The site on anhydro-N-acetylmuramic acid kinase poses a mixed chemical problem. Nonpolar helical side chains and glycine-rich strands and loops lie among glutamates and lysines, so a binder has to cover greasy surface and exposed backbone without stranding a charge away from water.

Target sequence: MKIETQRLDIIPCKKEHLQMLEEQYYENGPEIMVYLKALEEDPELLAWGHWLVIDKMTGQVIGDAGFKGKPNANQEIEIGYGLLERYWNKGYATETVKGLIEWAFETGKVEKVLAETEKDSIGSIRVLEKAGMRQTKKTGEMISWEIKKSSVV

Starting minibinder, 71 residues: SGELAEILRLTTAAVERPNFSRGRYGHGFGEYFFDRLVRNRDALSPELQREFLALLDKRPEFAPFAERARS

A model of the two together, with the target as the first chain:
């Protein structure tokens, strides 16, 4: 299972990827370890957690992204992403988020994708706007976002 | 048991590192096991129970779990 973009391979994280992450000293290894422990207990979490964002040309993991659990009873899911800072402002986050949203809708299990950003996170706000998400509310320092399957071309 | 202690170690390492720059912990996998840790905290040693409570106090978004763990 793979999402392929112009510059990226985006793959569901599995236990077999741990050696590569260790060899690359990937920064977010600890949270991935929690996900892999959860996946061990619930195989249905496969693809509904962390995905590795891989530069096609170098084979380097430039970030991880994906979903914060399985779709809920309303067919909603929350997306998140994080790229290493040296890969910011190069369109990689937009490529990643768009690919994951399209994949999620193609499963037939997701009717709405949600996200949150901090109010002052200009880069993340721009990424979610470019991915076609819309702001739904502001609560304290956070902005909530959504995109519905019916609103995608 | 040893499995719950391992879950606490993994959870601590995840919470103490940034994720997605500053991270969001409300619905991320770093918090996946918080409910289990709260519900089963009596199976942890007293030292590990104190460590878990200290972890929950690190972030304001963890306050609901911290309240449950102390109730």
């Amino acid at each position: 299972m793979k999402i392929e973009t112009q510059r990226l391979d985006i793959i569901p994280c599995k236990k077999e990827h741990l050696q590569m992450l260790e060899e690359q000293y990937y920064e977010n290894g600890p949270e991935i370890m929690v996900y892999l422990k959860a996946l061990e207990e619930d195989p249905e979490l496969l693809a509904w957690g962390h995905w590795l964002v891989i530069d096609k040309m170098t084979g380097q993991v430039i970030g991880d992204a994906g979903f914060k659990g399985k779709p809920n009873a309303n067919q909603e899911i929350e997306i998140g992403y994080g790229l290493l800072e040296r890969y910011w402002n190069k369109g990689y986050a937009t490529e990643t988020v768009k690919g994951l949203i399209e994949w999620a809708f193609e499963t037939g299990k997701v009717e709405k994708v949600l996200a949150e950003t901090e109010k002052d996170s200009i880069g993340s706000i721009r990424v979610l706007e470019k991915a076609g998400m819309r702001q739904t509310k502001k609560t304290g320092e956070m902005i909530s976002w959504e995109i519905k399957k019916s609103s995608v071309v | 048991s040893g499995e719950l202690a391992e879950i606490l170690r993994l959870t601590t390492a995840a919470v103490e590192r940034p994720n997605f720059s500053r991270g969001r912990y409300g619905h991320g996998f770093g918090e996946y096991f918080f409910d289990r840790l709260v519900r089963n905290r009596d199976a942890l040693s007293p030292e590990l129970q104190r460590e878990f409570l200290a972890l929950l106090d690190k972030r304001p978004e963890f306050a609901p779990f911290a309240e449950r763990a102390r109730s």

All structures and outcomes here are computed, and none is measured experimentally. Each design is made from, and compared with, the best so far, the baseline.

## Design 1: R17S/H27S

Versus the start, R17S/H27S is predicted to be the stronger binder. In the binder's loop, S17 still rests on target P30 but loses arginine's hydrogen bond to the target E27 backbone. In helix 2, S27 largely gives up histidine's contact with target K68. These losses do not explain the gain. Both replacements carry forward.

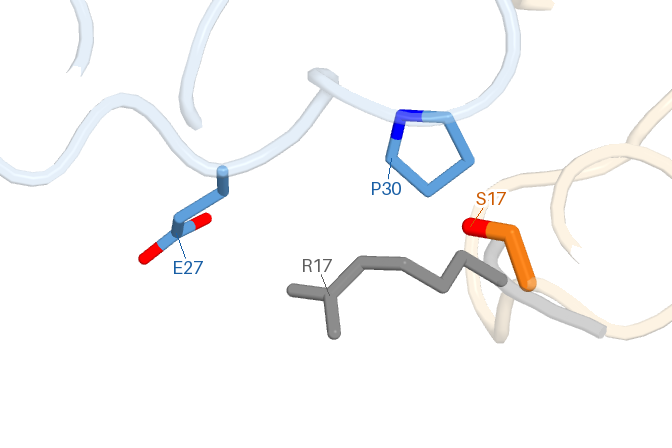
R17S near target E27 and P30, with the old side chain gray, the new one orange and target residues blue. In every panel, a dashed line is a polar contact in that particular model; some don't hold up in repeat predictions, and the text doesn't count them.

## Design 2: G26D/G28W

With G26D/G28W, predicted binding goes up. Both helix 2 glycines only grazed target K68. In a shifted pose, D26 lies against that lysine, while W28 spreads across target V34, Y35, A38, L45, G49, H50, K68 and G69. Burying the indole plausibly helps, though the replacements are not tested separately. This becomes the baseline.

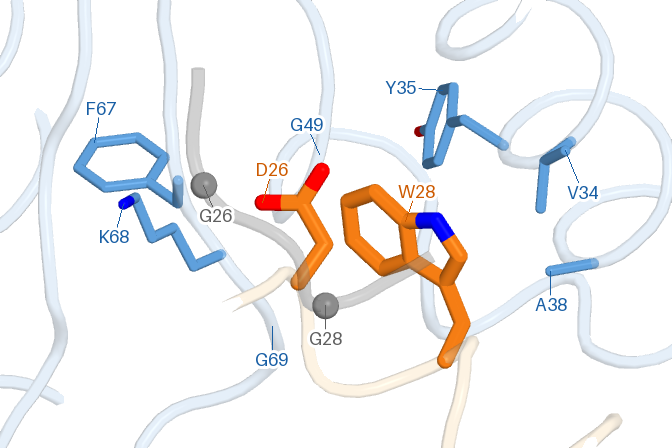
G28W and G26D near target V34, Y35, A38 and K68, with the old binder laid onto the new pose.

## Design 3: Y25V/D26G

Under Y25V/D26G, the modelled interaction is strongly disfavoured. Binder Y25 had no steady contact, and valine only brushes target E31 and K68. Glycine surrenders D26's packing against target K68, apparently with little compensation. The baseline stays.

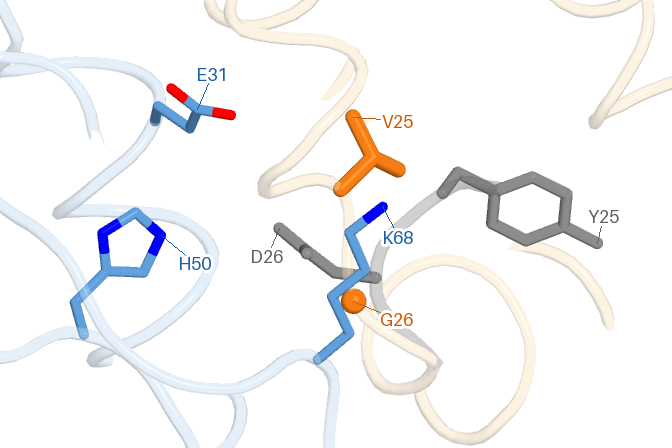
D26G and Y25V near target E31, H50 and K68.

## Design 4: G23A/D26G/W28G

G23A/D26G/W28G comes out as probably looser than the baseline in the model. Binder loop position 23 remains marginal, and G26 trades packing for a backbone hydrogen bond to target K68. The tryptophan's broad footprint disappears and the pose shifts, a likely but unisolated cause of the decline. Nothing is kept.

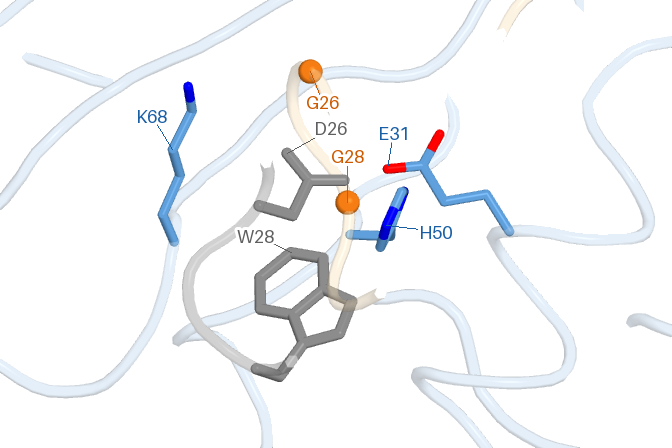
W28G and D26G near target E31, H50 and K68, with the old binder laid onto the new pose.

## Design 5: D26Q/R36K

In this binder, D26Q/R36K sharply reduces predicted binding. Yet Q26 still meets target K68, and K36, further along helix 2, retains the salt bridge to target E41. The contacts leave this unexplained, though losing a negative charge beside lysine, or arginine's hydrogen-bonding geometry, could matter. Neither is kept.

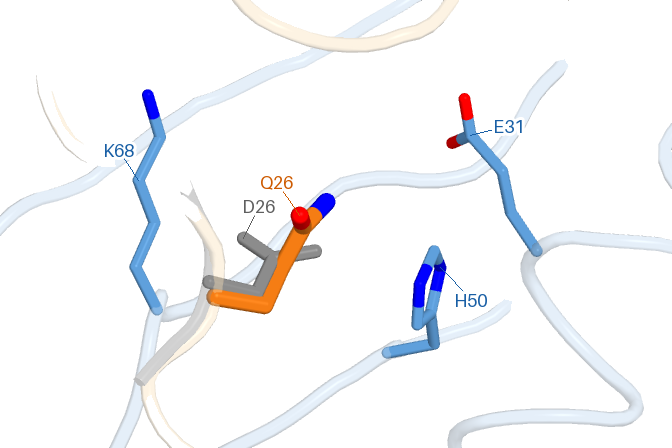
D26Q near target E31, H50 and K68.

## Design 6: I7E/L10M/R24L

Against the baseline, I7E/L10M/R24L is predicted to be a much weaker binder. On helix 1, E7 maintains contact with target K37, and M10 packs more fully than leucine did. In the loop, however, R24 formed salt bridges with target E78 and E116 and backbone hydrogen bonds to target K68 and E116. Leucine loses them all, which is probably the main cost. The baseline holds.

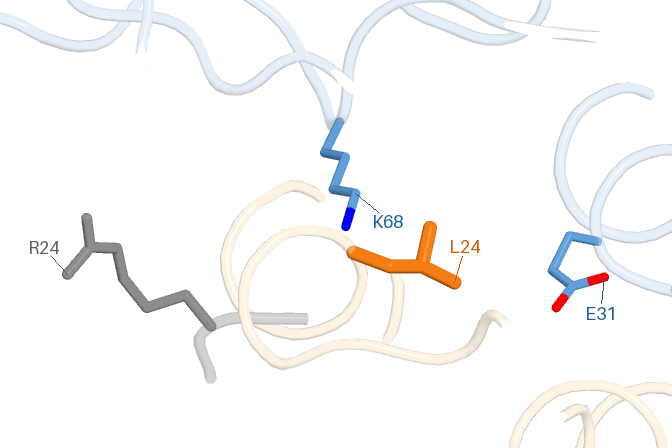
R24L near target E31 and K68, with the old binder laid onto the new pose.

## Design 7: R24K/Y32N/R36N

With R24K/Y32N/R36N, computed binding drops steeply. The baseline has R24's polar network, Y32 against target D42 and L45, and R36 paired with target E41. The variant cannot be placed reliably, so its contacts are unknown and no single replacement can be blamed. It is set aside.

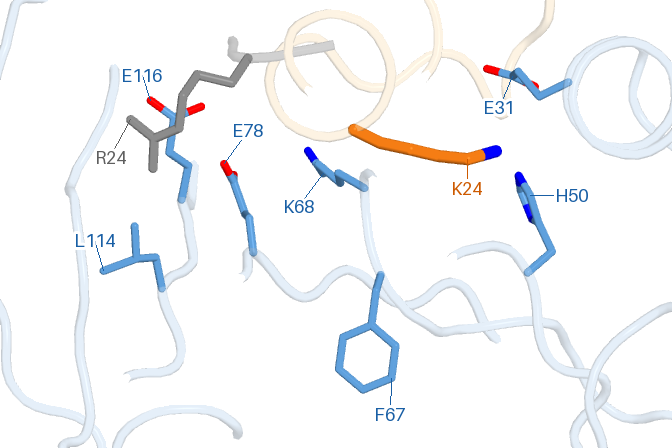
R24K near target K68, E78 and E116, with the variant laid onto the earlier design's pose.

## Design 8: R24E/Y32K/R36H

Under R24E/Y32K/R36H, the interaction is expected to be heavily disfavoured. E24 hydrogen-bonds to target H50 but loses arginine's salt bridges, K32 hardly reaches target D42, and H36 has no steady partner. Abandoning these target carboxylates is a reasonable explanation. Design 2 remains the baseline.

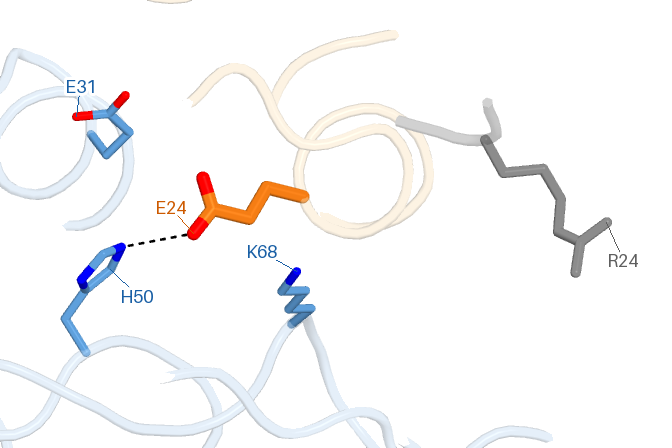
R24E near target E31, H50 and K68, with the old binder laid onto the new pose.

## Design 9: Y25V/D26G/G30V

The model marks Y25V/D26G/G30V as probably tighter than the baseline. The pose shifts, and two previously idle helix 2 positions engage: V25 nestles against target G49, H50, A65, G66, F67 and G80, and V30 meets target V34. Position 26 exchanges packing on target K68 for a backbone hydrogen bond to target H50.

Only G30V separates this from design 3, so it makes the difference in this background. It may settle the helix where a compact valine at 25 can approach the target's glycine-rich surface. All three replacements carry forward.

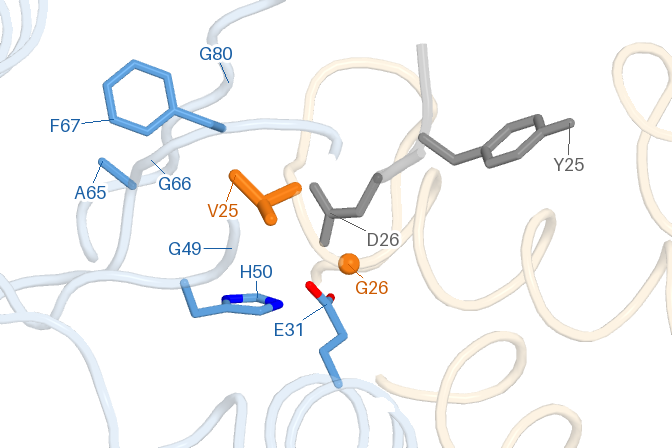
Y25V and D26G near target H50, A65, G66, F67 and G80, with the old binder laid onto the new pose.

## Design 10: A13G/S27Y

In this binder, A13G/S27Y does not appreciably alter predicted binding. Position 13 on helix 1 skims target P30 either way, and neither serine nor tyrosine at 27 has a steady partner, so little seems to be at stake. Neither replacement is adopted.

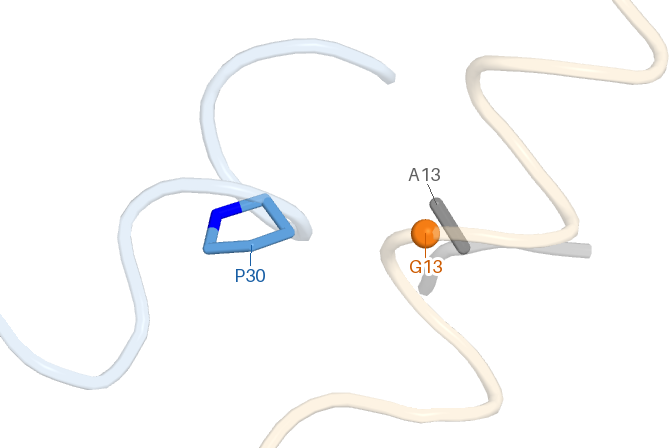
A13G beside target P30.

## Design 11: G2D/W28G/L44M

Versus the baseline, G2D/W28G/L44M is predicted to bind about equally well. Binder positions 2 and 44 make no lasting target contact. Since the shift in design 9, W28 touches just target K68 and G69. Glycine gives up most of that, but binder S27 and F29 pick up target K68, perhaps compensating. The baseline is unchanged.

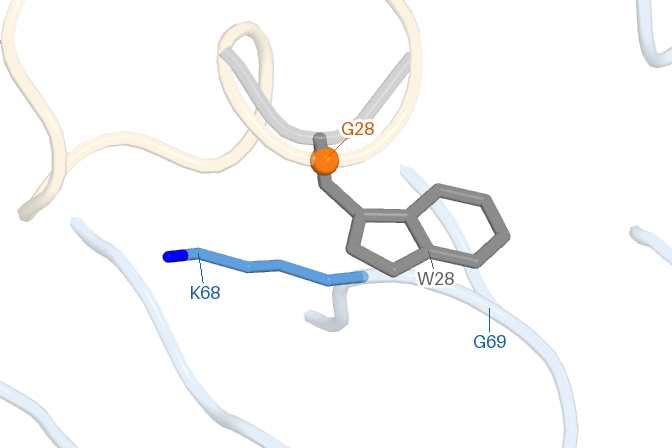
W28G beside target K68 and G69.

## Design 12: W28G/L48Q

With W28G/L48Q, computed binding stays about where it was. Position 48 on helix 3 does not engage the target before or after, and binder S27 and F29 again take over target K68. Set beside design 4, this suggests that the tryptophan's value depends on the pose. The baseline keeps W28 and L48.

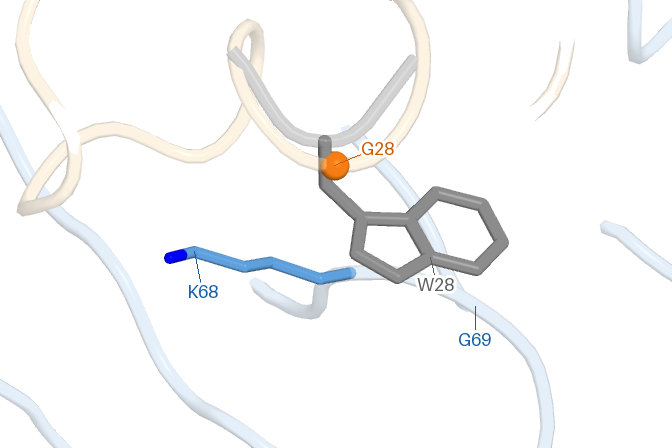
W28G with target K68 and G69.

## Design 13: V25E/F33H

Under V25E/F33H, the predicted interaction is strongly disfavoured. E25 leaves the valine's niche, presumably because burying a carboxylate there is costly. On helix 2, H33 preserves phenylalanine's contacts with target V34, K37 and A38 and adds a hydrogen bond to the V34 backbone. Suspicion therefore falls mainly on E25, though the more polar ring may contribute. Both are discarded.

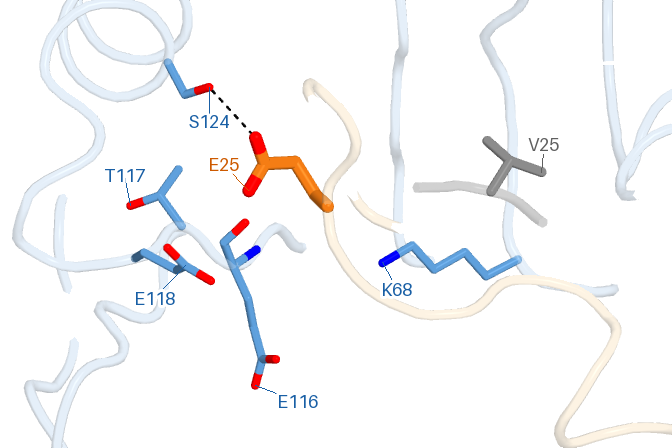
V25E near target K68, E116, T117 and S124, with the old binder laid onto the new pose.

## Design 14: E6I/F29N

E6I/F29N registers in the model as probably far looser than the baseline. On helix 1, I6 forfeits a salt bridge to target K37. Binder F29 covered target Y35, A38, L45, G49 and H50, whereas asparagine touches target V34 and Y35 and hydrogen-bonds to H50. That seems poor payment for a buried aromatic ring, although either loss could count. The baseline stands.

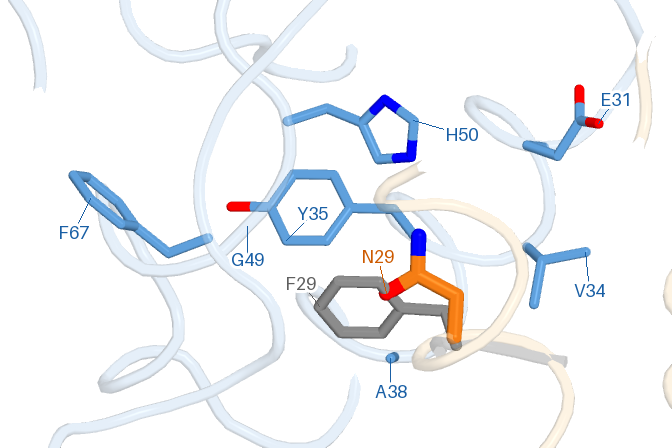
F29N among target V34, Y35, A38, G49 and H50.

## Design 15: V25P/S27W

Here V25P/S27W greatly reduces predicted binding. W27, like serine, finds no steady partner. The pose shifts, and P25 sits on target Y26, G82, L83 and L84 instead of in the valine's niche. Proline's constrained backbone may disturb the start of helix 2. Neither is retained.

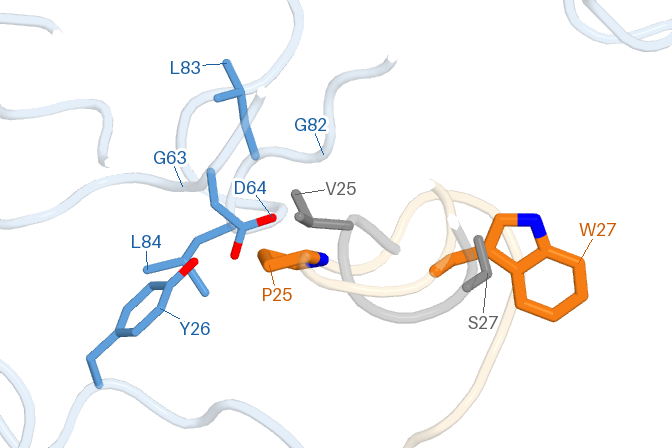
V25P and S27W with target Y26, G82, L83 and L84, the old binder laid onto the new pose.

## Design 16: E3T/V25I

Compared with the baseline, E3T/V25I is expected to be about as good a binder. T3 removes a helix 1 negative charge near target E41, and I25 preserves most of valine's packing. Salt bridges from binder R22 and R24 are lost, so gains and losses may cancel. The baseline stays.

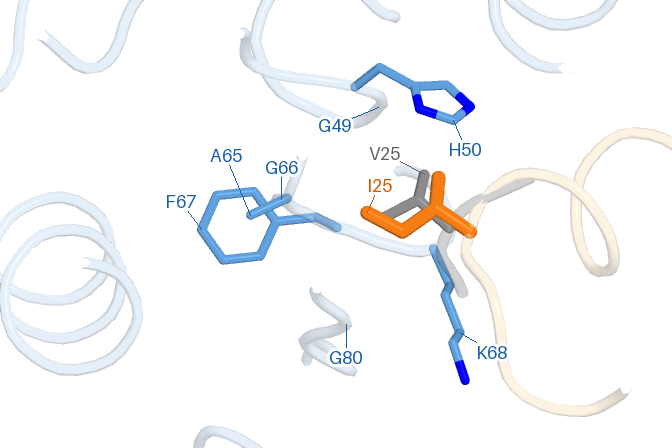
V25I against target H50, A65, G66, F67 and G80.

## The binder and its site

The best overall is design 9, which differs from the start by R17S/Y25V/H27S/G28W/G30V. It is predicted to bind far better than the start, with a confidently modelled interface.

Final sequence: SGELAEILRLTTAAVESPNFSRGRVGSWFVEYFFDRLVRNRDALSPELQREFLALLDKRPEFAPFAERARS

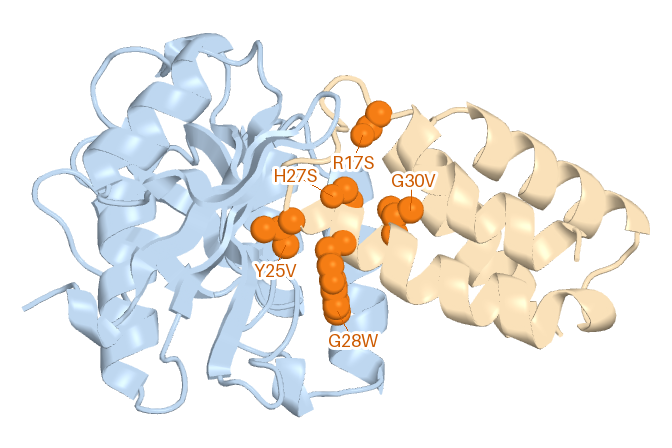
The whole final complex, with the target pale blue, the binder pale orange and side chains that differ from the start as orange spheres.

The predictions favour a nonpolar face on binder helix 2: valine or isoleucine at 25 against the target's glycine-rich surface, valine at 30 against target V34, and phenylalanines at 29 and 33 along the target helix. Around it they favour complementary charges, with binder E6 meeting target K37, R22 meeting target E116, R24 meeting target E31 and D64, and R36 meeting target E41. Only V30 is isolated by a direct comparison, and the rest is inferred from contacts and combined replacements.

In the final pose, binder positions 2, 3, 13, 28, 44 and 48 appear tolerant of the replacements tried. The predictions argue against glutamate or proline at 25, polar substitutes for the two phenylalanines, and giving up the arginines at 24 and 36 that face the target's carboxylates.